# Designing a minibinder against dUTP diphosphatase

An arginine stands out on the strands of dUTP diphosphatase, offering a positive charge, hydrogen-bond donors and a long stem to pack against. It belongs to the site met by this 69-residue minibinder. All structures and changes in binding here come from computation, with nothing measured.

Target sequence: MIKIKLTHPDCMPKIGSEEAAGMDLRAFFGTNPNSDLRAIAPGKSLMIDTGVAMEIPQGWVGIVVPRSSLGKRKLMIANTAGVIDSDYRGTIKMNLFNYGSELQTLENFERLCQIVIVPHYSTHHFEIVDELEETVRGEGGFGSSGSK

Starting binder: MTKEDIAELHEEAAELLEEGKKEELEELEKEFEEKHSDEKKKITAKLYKDEETGSPVSDIGIRKEEDLQ

Predicted complex (target, then binder):
Amino acid sequence: MIKIKLTHPDCMPKIGSEEAAGMDLRAFFGTNPNSDLRAIAPGKSLMIDTGVAMEIPQGWVGIVVPRSSLGKRKLMIANTAGVIDSDYRGTIKMNLFNYGSELQTLENFERLCQIVIVPHYSTHHFEIVDELEETVRGEGGFGSSGSK
Amino acid sequence: MTKEDIAELHEEAAELLEEGKKEELEELEKEFEEKHSDEKKKITAKLYKDEETGSPVSDIGIRKEEDLQ
């Protein structure tokens, strides 16, 4: 059970089908009269709030990635993906980058990205060793086990 | 109001924001609002810098006739 807090009721994420791994996050520009559209120029990035804060369980991490529709508009997440740690209580933000040649307009509350919650191995539990255990694959790459 | 109108607004806003011309920026907002508003809709514009990225921002509001009454 993951608790979420919304800055505004219309920030409610869209939960996908039962088979979906992610929950769609929306743009939140606020509720002022001028908050209907926001422009993002070619070559610029903007930090877009989603209005969603999450209580991600310890041992799990949130990964924020674009929805497929963003690529059609030549928009991406500037740092590739958002990493939301389990102790973060602020609202989730999306750093969107326009890599196209045309200005794009974003609508308030439109779905832009999704968050996937996955387990992780803590970086504090690494052990440095001289040797790793052998496997059939070994140091091979694609096709290595059957390449020859 | 077209996508080209918004692009022109944004480009001019970006220049004024870089130069710190607050009065001209407010005049630009007013001019855009007056040009694109009519009896059926009211347009608002707010032009500023994003605190996190430093990028220029153009926020546009569209208020339709039924919402103005």

That arginine is the target's Arg38, which meets the binder's Tyr48, Val57 and Asp59. The binder's strand 2 pairs with the target backbone between Asn34 and Ala39, while helix 1 rests on the target's Leu103 and Thr105. Every replacement is made in the binder, on the current lead, which begins as the starting design.

## The paired strand and helix 1

Problem: Which better describes Asp50→Tyr + Ile62→Phe, a stronger predicted binder than the current lead or a weaker one?

Solution: A far weaker one, with no reliable placement on the target. In the lead, Asp50 only grazes the target's Leu46 and Met47, and the backbone of Ile62 hydrogen-bonds to the target's Asp36. Either new ring might crowd the interface.

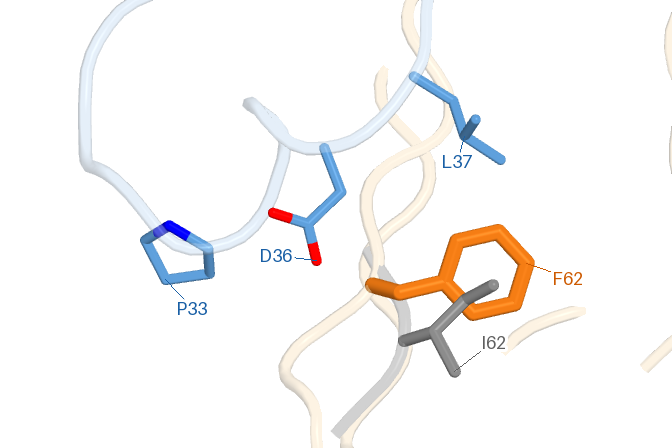
Ile62→Phe by the target's Pro33, Asp36 and Leu37, with the old side chain gray, the new one orange and target residues blue. Only one of the repeated predictions is pictured each time, with dashes for its possible hydrogen bonds; some don't hold up in repeat predictions, and the text doesn't count them.

Problem: Can Ala7→Val + Asp59→His out-bind the current lead in the prediction?

Solution: No, it falls far short, and its position is uncertain. Ala7 lies against the target's Leu103, while Asp59 touches the target's Asn34 and forms a salt bridge with Arg38. Histidine lacks the negative charge for that bridge, though the branched valine may also fit poorly.

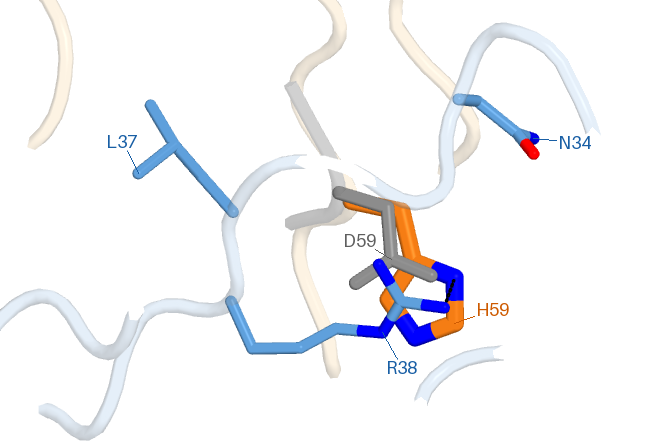
Asp59→His with the target's Asn34, Leu37 and Arg38.

Problem: Should I prioritize Lys46→Ala + Ser58→Leu when choosing binders to make?

Solution: Yes, predicted binding rises, and this becomes the current lead. Leu58 keeps serine's backbone hydrogen bond to the target's Ala39 and adds nonpolar packing there. Ala46 gives up most of lysine's contact with the target's Asn34, and the binder's Ser55 and Pro56 now reach the target's Lys44. Covering Ala39 plausibly helps, but neither replacement is tested alone.

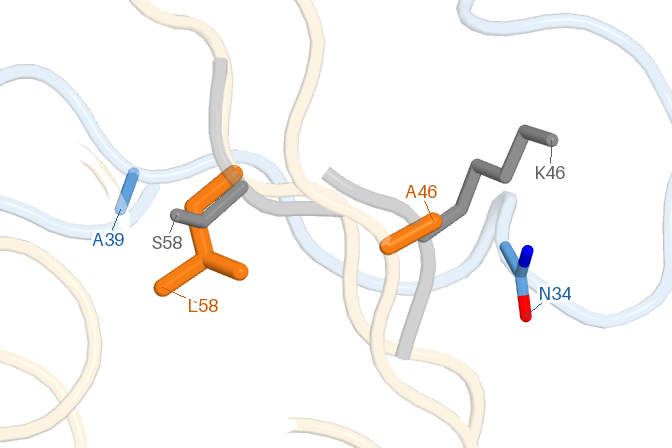
Ser58→Leu and Lys46→Ala with the target's Asn34 and Ala39.

Problem: Briefly, what does Lys3→Gly + Ala7→Trp do to predicted binding?

Solution: It impairs it greatly. Gly3 loses lysine's hydrogen bond to the target's Gln104. Trp7 keeps contact with the target's Leu103 and reaches Pro42, but the binder's Ile6 and His10 come away from the target's Thr105 and Leu103. The large ring may prop the helix off the surface, and glycine may loosen it.

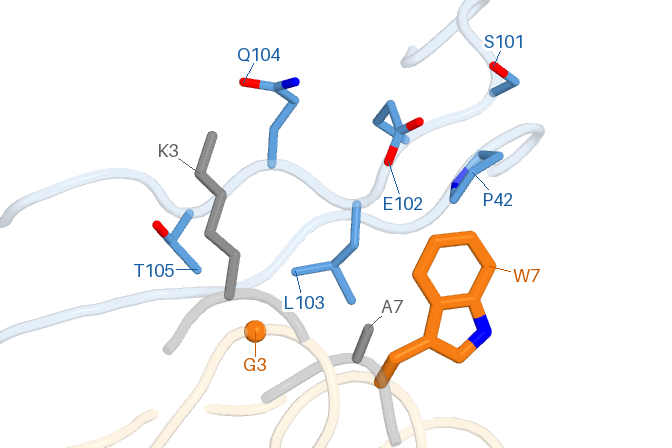
Ala7→Trp and Lys3→Gly near the target's Pro42, Leu103 and Gln104.

## The binder's strands and connecting loop

Problem: Is Thr44→Val + Leu58→Ala modelled as a stronger or a weaker binder than the current lead?

Solution: A weaker one. The binder's Thr44 hydrogen-bonds to the target's Asn34 and Pro33 backbone; valine, with no hydroxyl, merely rests on Pro33. Ala58 keeps the backbone bond to the target's Ala39 but loses leucine's packing. Either loss could outweigh the packing gained by the binder's Ala46 and Asp50.

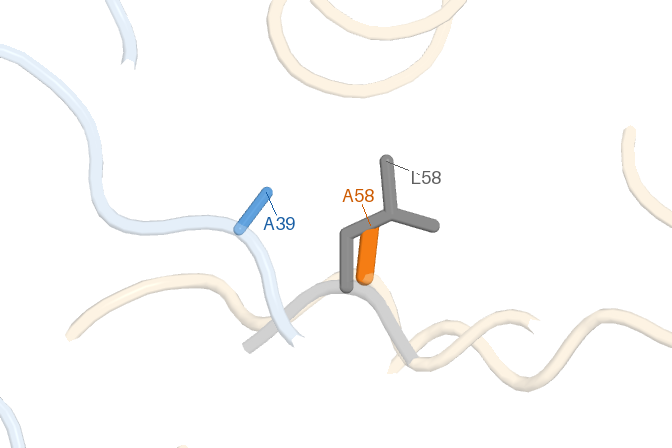
Leu58→Ala beside the target's Ala39.

Problem: Can Ser55→Asn + Gly61→His be expected to out-bind the current lead?

Solution: No, it falls well short. Asn55 preserves serine's contacts with the target's Lys44 and Ser45 backbone. His61 adds hydrogen bonds to the target's Asn34 backbone and Asp36, which glycine hardly touched. However, the binder's His10 and Pro56 lose packing, and Asp59 shifts from the target's Asn34 to Ser35. The new bonds may come at the expense of overall fit.

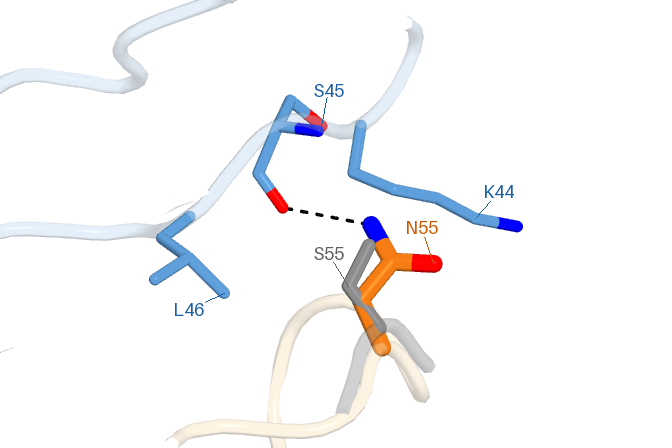
Ser55→Asn with the target's Lys44, Ser45 and Leu46.

Problem: Should I put His10→Phe + Thr53→Ser high on my list?

Solution: No, predicted binding falls. Phe10 retains histidine's packing on the target's Ala41 and Leu103 and adds Ala39. Ser53 loses threonine's hold on the target's Ser45 and Leu46, and the binder's Glu52 and Ser55 shed contacts too. Threonine's methyl group may help seat this loop.

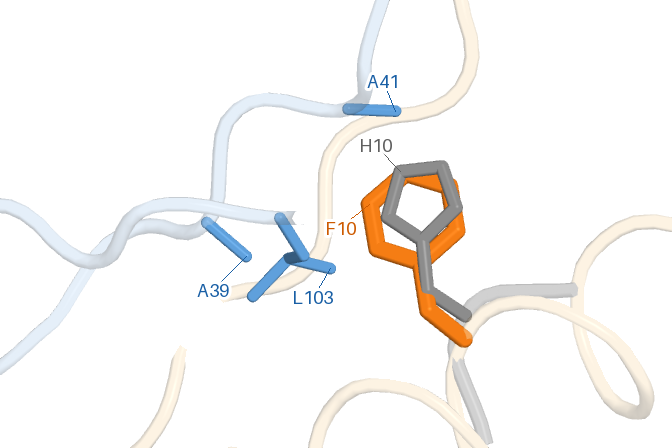
His10→Phe with the target's Ala39, Ala41 and Leu103.

Problem: In brief, how does Leu47→Met + Ser55→Gln + Pro56→Phe + Glu66→Ala affect predicted binding?

Solution: It improves it, making this the current lead. Gln55 keeps serine's hydrogen bond to the target's Ser45 backbone, adds bonds to the target's Met47 backbone and Asn95, and lies against Leu46. The binder's Thr53 moves from the target's Ser45 to Met47, which Glu52 leaves.

Phe56 gives up proline's packing on the target's Lys44 and just brushes Leu46, while binder positions 47 and 66 make no lasting contact before or after. Glutamine's longer reach and its amide, both donor and acceptor, offer the likeliest explanation, although it is not isolated.

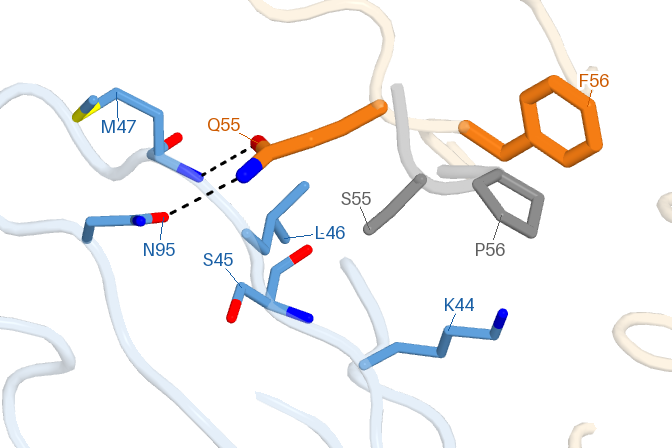
Ser55→Gln and Pro56→Phe with the target's Lys44, Ser45, Leu46, Met47 and Asn95.

## The surface around the target's Ser45 and Asn95

Problem: Which way does the prediction go for Lys3→Met + Thr44→Met + Gln55→Trp + Asp59→Gln, stronger or weaker than the current lead?

Solution: Much weaker, with no trustworthy arrangement of the complex. The binder's Lys3 and Thr44 are by now marginal contacts. Tryptophan cannot reproduce the amide bonding of Gln55, and neutral Gln59 cannot form a salt bridge with the target's Arg38, so these are the likelier causes.

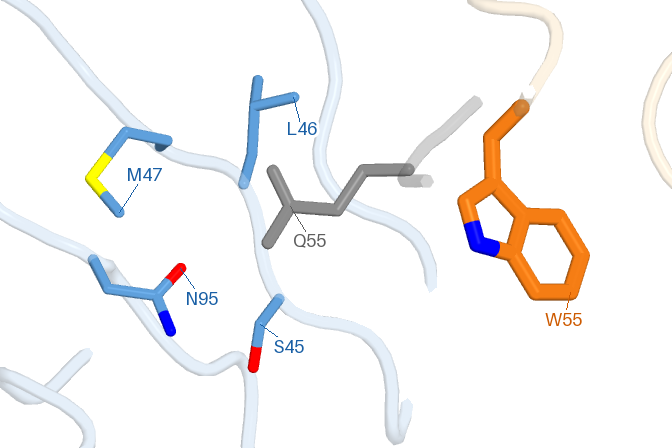
Gln55→Trp, overlaid on the earlier design's pose, with the target's Ser45, Leu46, Met47 and Asn95.

Problem: Can Ile6→Trp + Gln55→Asp beat the current lead in computed binding?

Solution: No, it falls far behind and does not dock convincingly. Ile6 fits against the target's Leu103 and Thr105, where tryptophan may be too bulky. Aspartate is shorter than Gln55 and cannot donate hydrogen bonds to the target's backbone carbonyls.

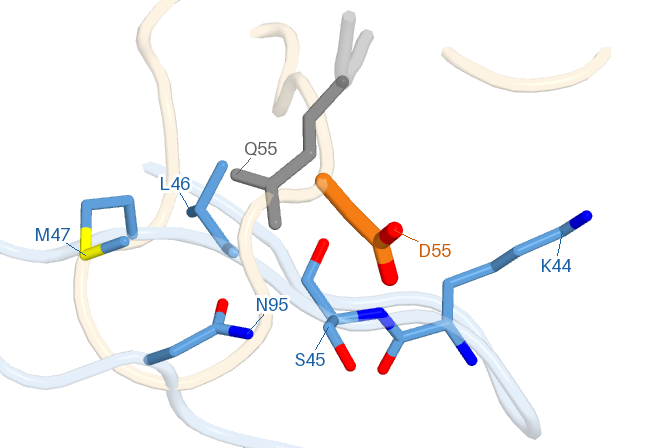
Gln55→Asp, superimposed on the earlier pose, among the target's Lys44 to Met47 and Asn95.

Problem: Should I prioritize Ala7→Leu + Gln55→Gly + Leu58→Arg + Gly61→Met?

Solution: No, predicted binding drops sharply and the placement is unresolved. Glycine removes the Gln55 side chain, and Leu7 adds bulk against the target's Leu103. Leu58 and Gly61 only skim the target in this lead, but Arg58 would bring positive charge near the target's Arg38, and Met61 could crowd the strand pairing. The causes cannot be separated.

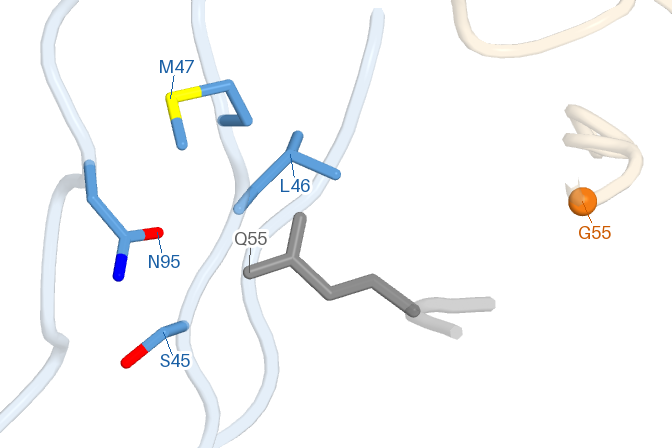
Gln55→Gly, laid over the earlier pose, with the target's Ser45, Leu46, Met47 and Asn95.

## The target's Leu37 and Leu103 and their neighbors

Problem: Briefly, what is expected of binding with Lys3→Leu + Leu58→Lys?

Solution: It is badly impaired, and no dependable complex emerges. Lys3 is only loosely near the target's Leu103 to Thr105, as Leu58 is near the target's Leu37 to Ala39. Such light contacts do not explain the result, though repulsion between Lys58 and the target's Arg38 is possible.

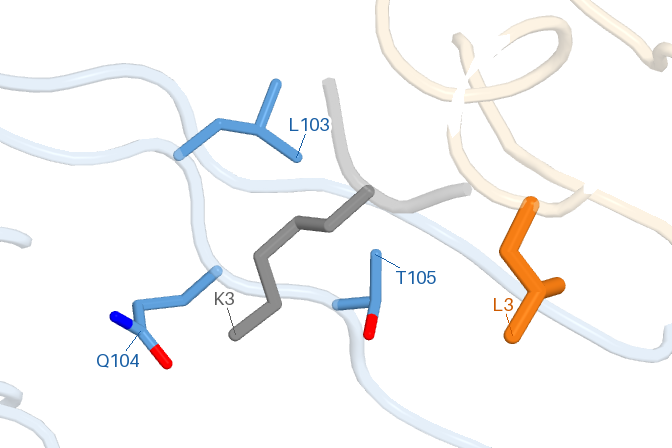
Lys3→Leu, placed on the earlier pose, beside the target's Leu103, Gln104 and Thr105.

Problem: Stronger or weaker than the current lead: how is Glu52→Trp + Thr53→Ala + Ile60→Trp + Gly61→Tyr predicted to bind?

Solution: Far weaker, without a settled position. Ile60 packs on the target's Leu37 and pairs with the Asp36 and Leu37 backbone, so large rings at binder positions 60 and 61 could force the strands apart. Ala53 also shortens a side chain resting on the target's Met47, while Glu52 scarcely reaches the target's Lys93.

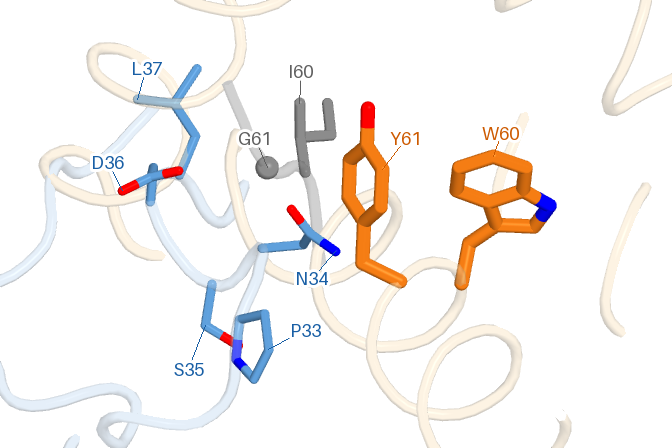
Ile60→Trp and Gly61→Tyr, overlaid on the earlier pose, along the target's Pro33 to Leu37.

Problem: Can Ile6→Val + Gln55→Trp out-bind the current lead, as modelled?

Solution: No, it misses by a wide margin, and its docking is uncertain. Valine trims the side chain lying on the target's Leu103 and Thr105. Exchanging the Gln55 amide for a bulky ring is more drastic and seems the likelier problem, though the trimming may contribute.

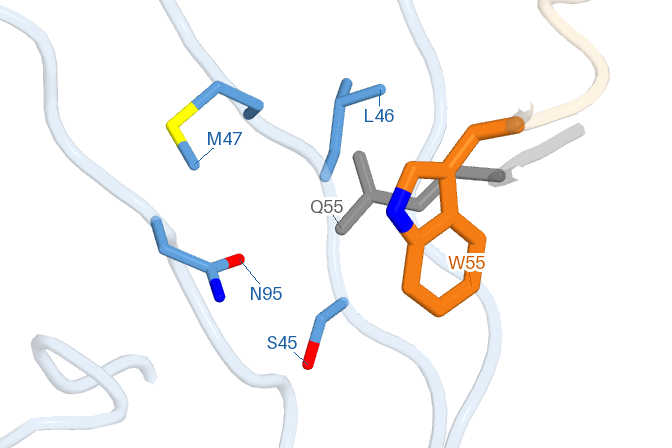
Gln55→Trp with the target's Ser45, Leu46, Met47 and Asn95.

Problem: Does Lys3→Glu + Glu52→Gln + Val57→Ala + Ile62→Ala deserve priority?

Solution: No, expected binding falls steeply, with no clear binding mode. The charge changes affect binder residues at the fringe of the interface. Val57 and Ile62, however, pack on the target's Arg38 and Leu37 respectively, and alanines would probably leave those side chains less covered.

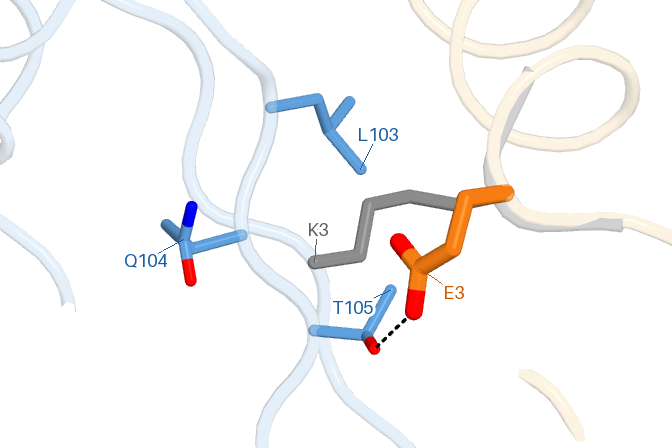
Lys3→Glu near the target's Leu103, Gln104 and Thr105.

## The strands facing the target's Met47 and Arg38

Problem: In short, what does Lys41→Leu + Gln55→Ser mean for predicted binding?

Solution: A large loss, and the binder cannot be placed with confidence. The binder's Lys41 has no persistent target contact, which points toward position 55, where serine is probably too short to span the target's Ser45, Met47 and Asn95. Earlier leads do dock with Ser55, so the surrounding sequence, or an effect of Leu41 on the binder's fold, may matter too.

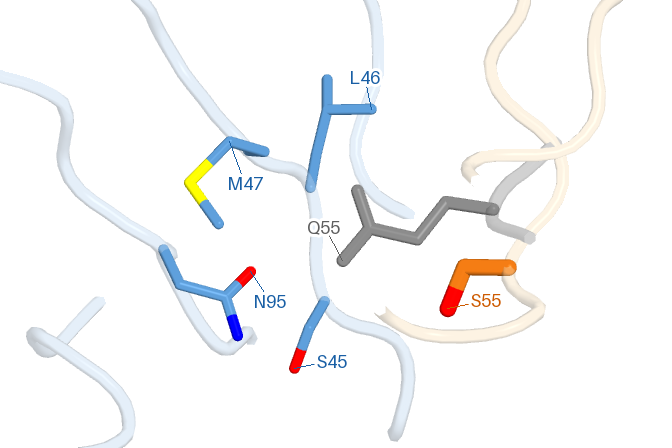
Gln55→Ser, superimposed on the earlier pose, with the target's Ser45, Leu46, Met47 and Asn95.

Problem: Which better describes Gln55→Trp + Val57→Tyr + Asp59→Leu + Arg63→Phe, stronger or weaker predicted binding than the current lead?

Solution: Much weaker, with no credible docked structure. Besides removing the Gln55 amide, it enlarges Val57 against the target's Arg38 and removes the charge of Asp59, that arginine's partner. Arg63 only brushes the target's Pro33 and Asn34. Greasy side chains seem poor substitutes at this polar surface.

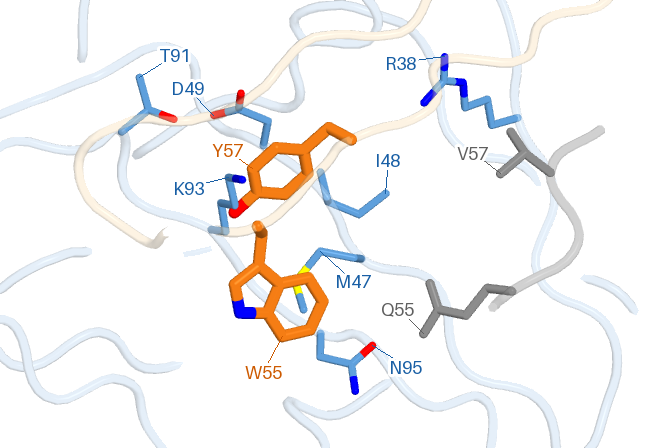
Gln55→Trp and Val57→Tyr, laid over the earlier pose, near the target's Arg38, Met47, Lys93 and Asn95.

Problem: Can Ile6→Tyr + Ala7→Val + His10→Gln + Asp59→Ser surpass the current lead in predicted binding?

Solution: No, it falls far short, and its location on the target is unclear. The binder's Ile6, Ala7 and His10 all rest on the target's Leu103, and all change shape at once. Ser59 also cannot keep the salt bridge to the target's Arg38. Either disruption might suffice.

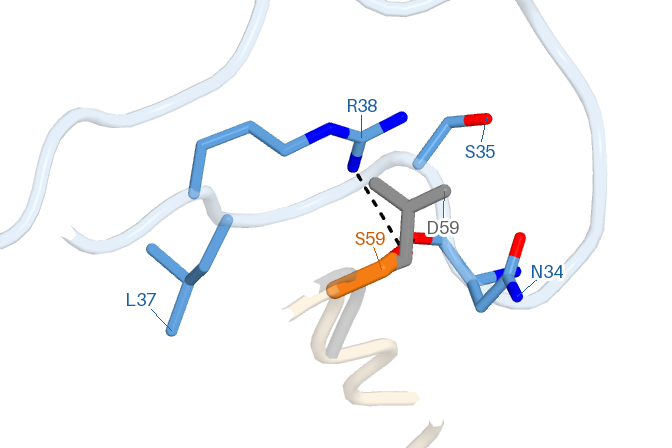
Asp59→Ser with the target's Asn34, Ser35, Leu37 and Arg38.

## The whole interface

The best design carries Lys46→Ala + Ser58→Leu together with Leu47→Met + Ser55→Gln + Pro56→Phe + Glu66→Ala. It is predicted to bind far better than the start, with a confidently modelled interface.

Final binder: MTKEDIAELHEEAAELLEEGKKEELEELEKEFEEKHSDEKKKITAAMYKDEETGQFVLDIGIRKEADLQ

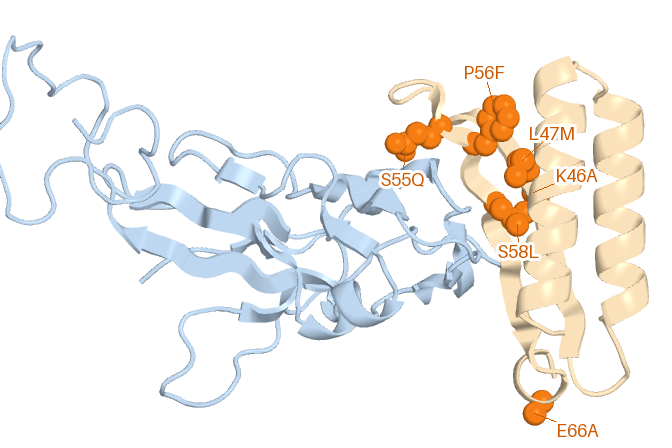
The final complex, with the target pale blue, the binder pale orange and side chains that differ from the start as orange spheres.

Since the replacements always come in groups, the preferences at single positions are inferences. The predictions favor a binder strand that pairs with the target's Asp36 and Leu37 backbone, with medium-sized nonpolar side chains, Ile60 and Ile62, covering Leu37. The target's Arg38 is best served by an acid, a hydrogen-bond partner and a compact packing group: the binder's Asp59, Tyr48 and Val57.

At binder position 55 they favor glutamine, whose long polar side chain reaches the target's Ser45 and Met47 backbone and Asn95, with the binder's Thr53 packed on Met47 nearby. The target's Leu103 suits a close-fitting helix face of Ile6, a small Ala7 and His10.

The predictions disfavor designs that lose the acid at binder position 59, replace Gln55, put positive charge at position 58, or add bulk at positions 6, 7 and 60 to 62.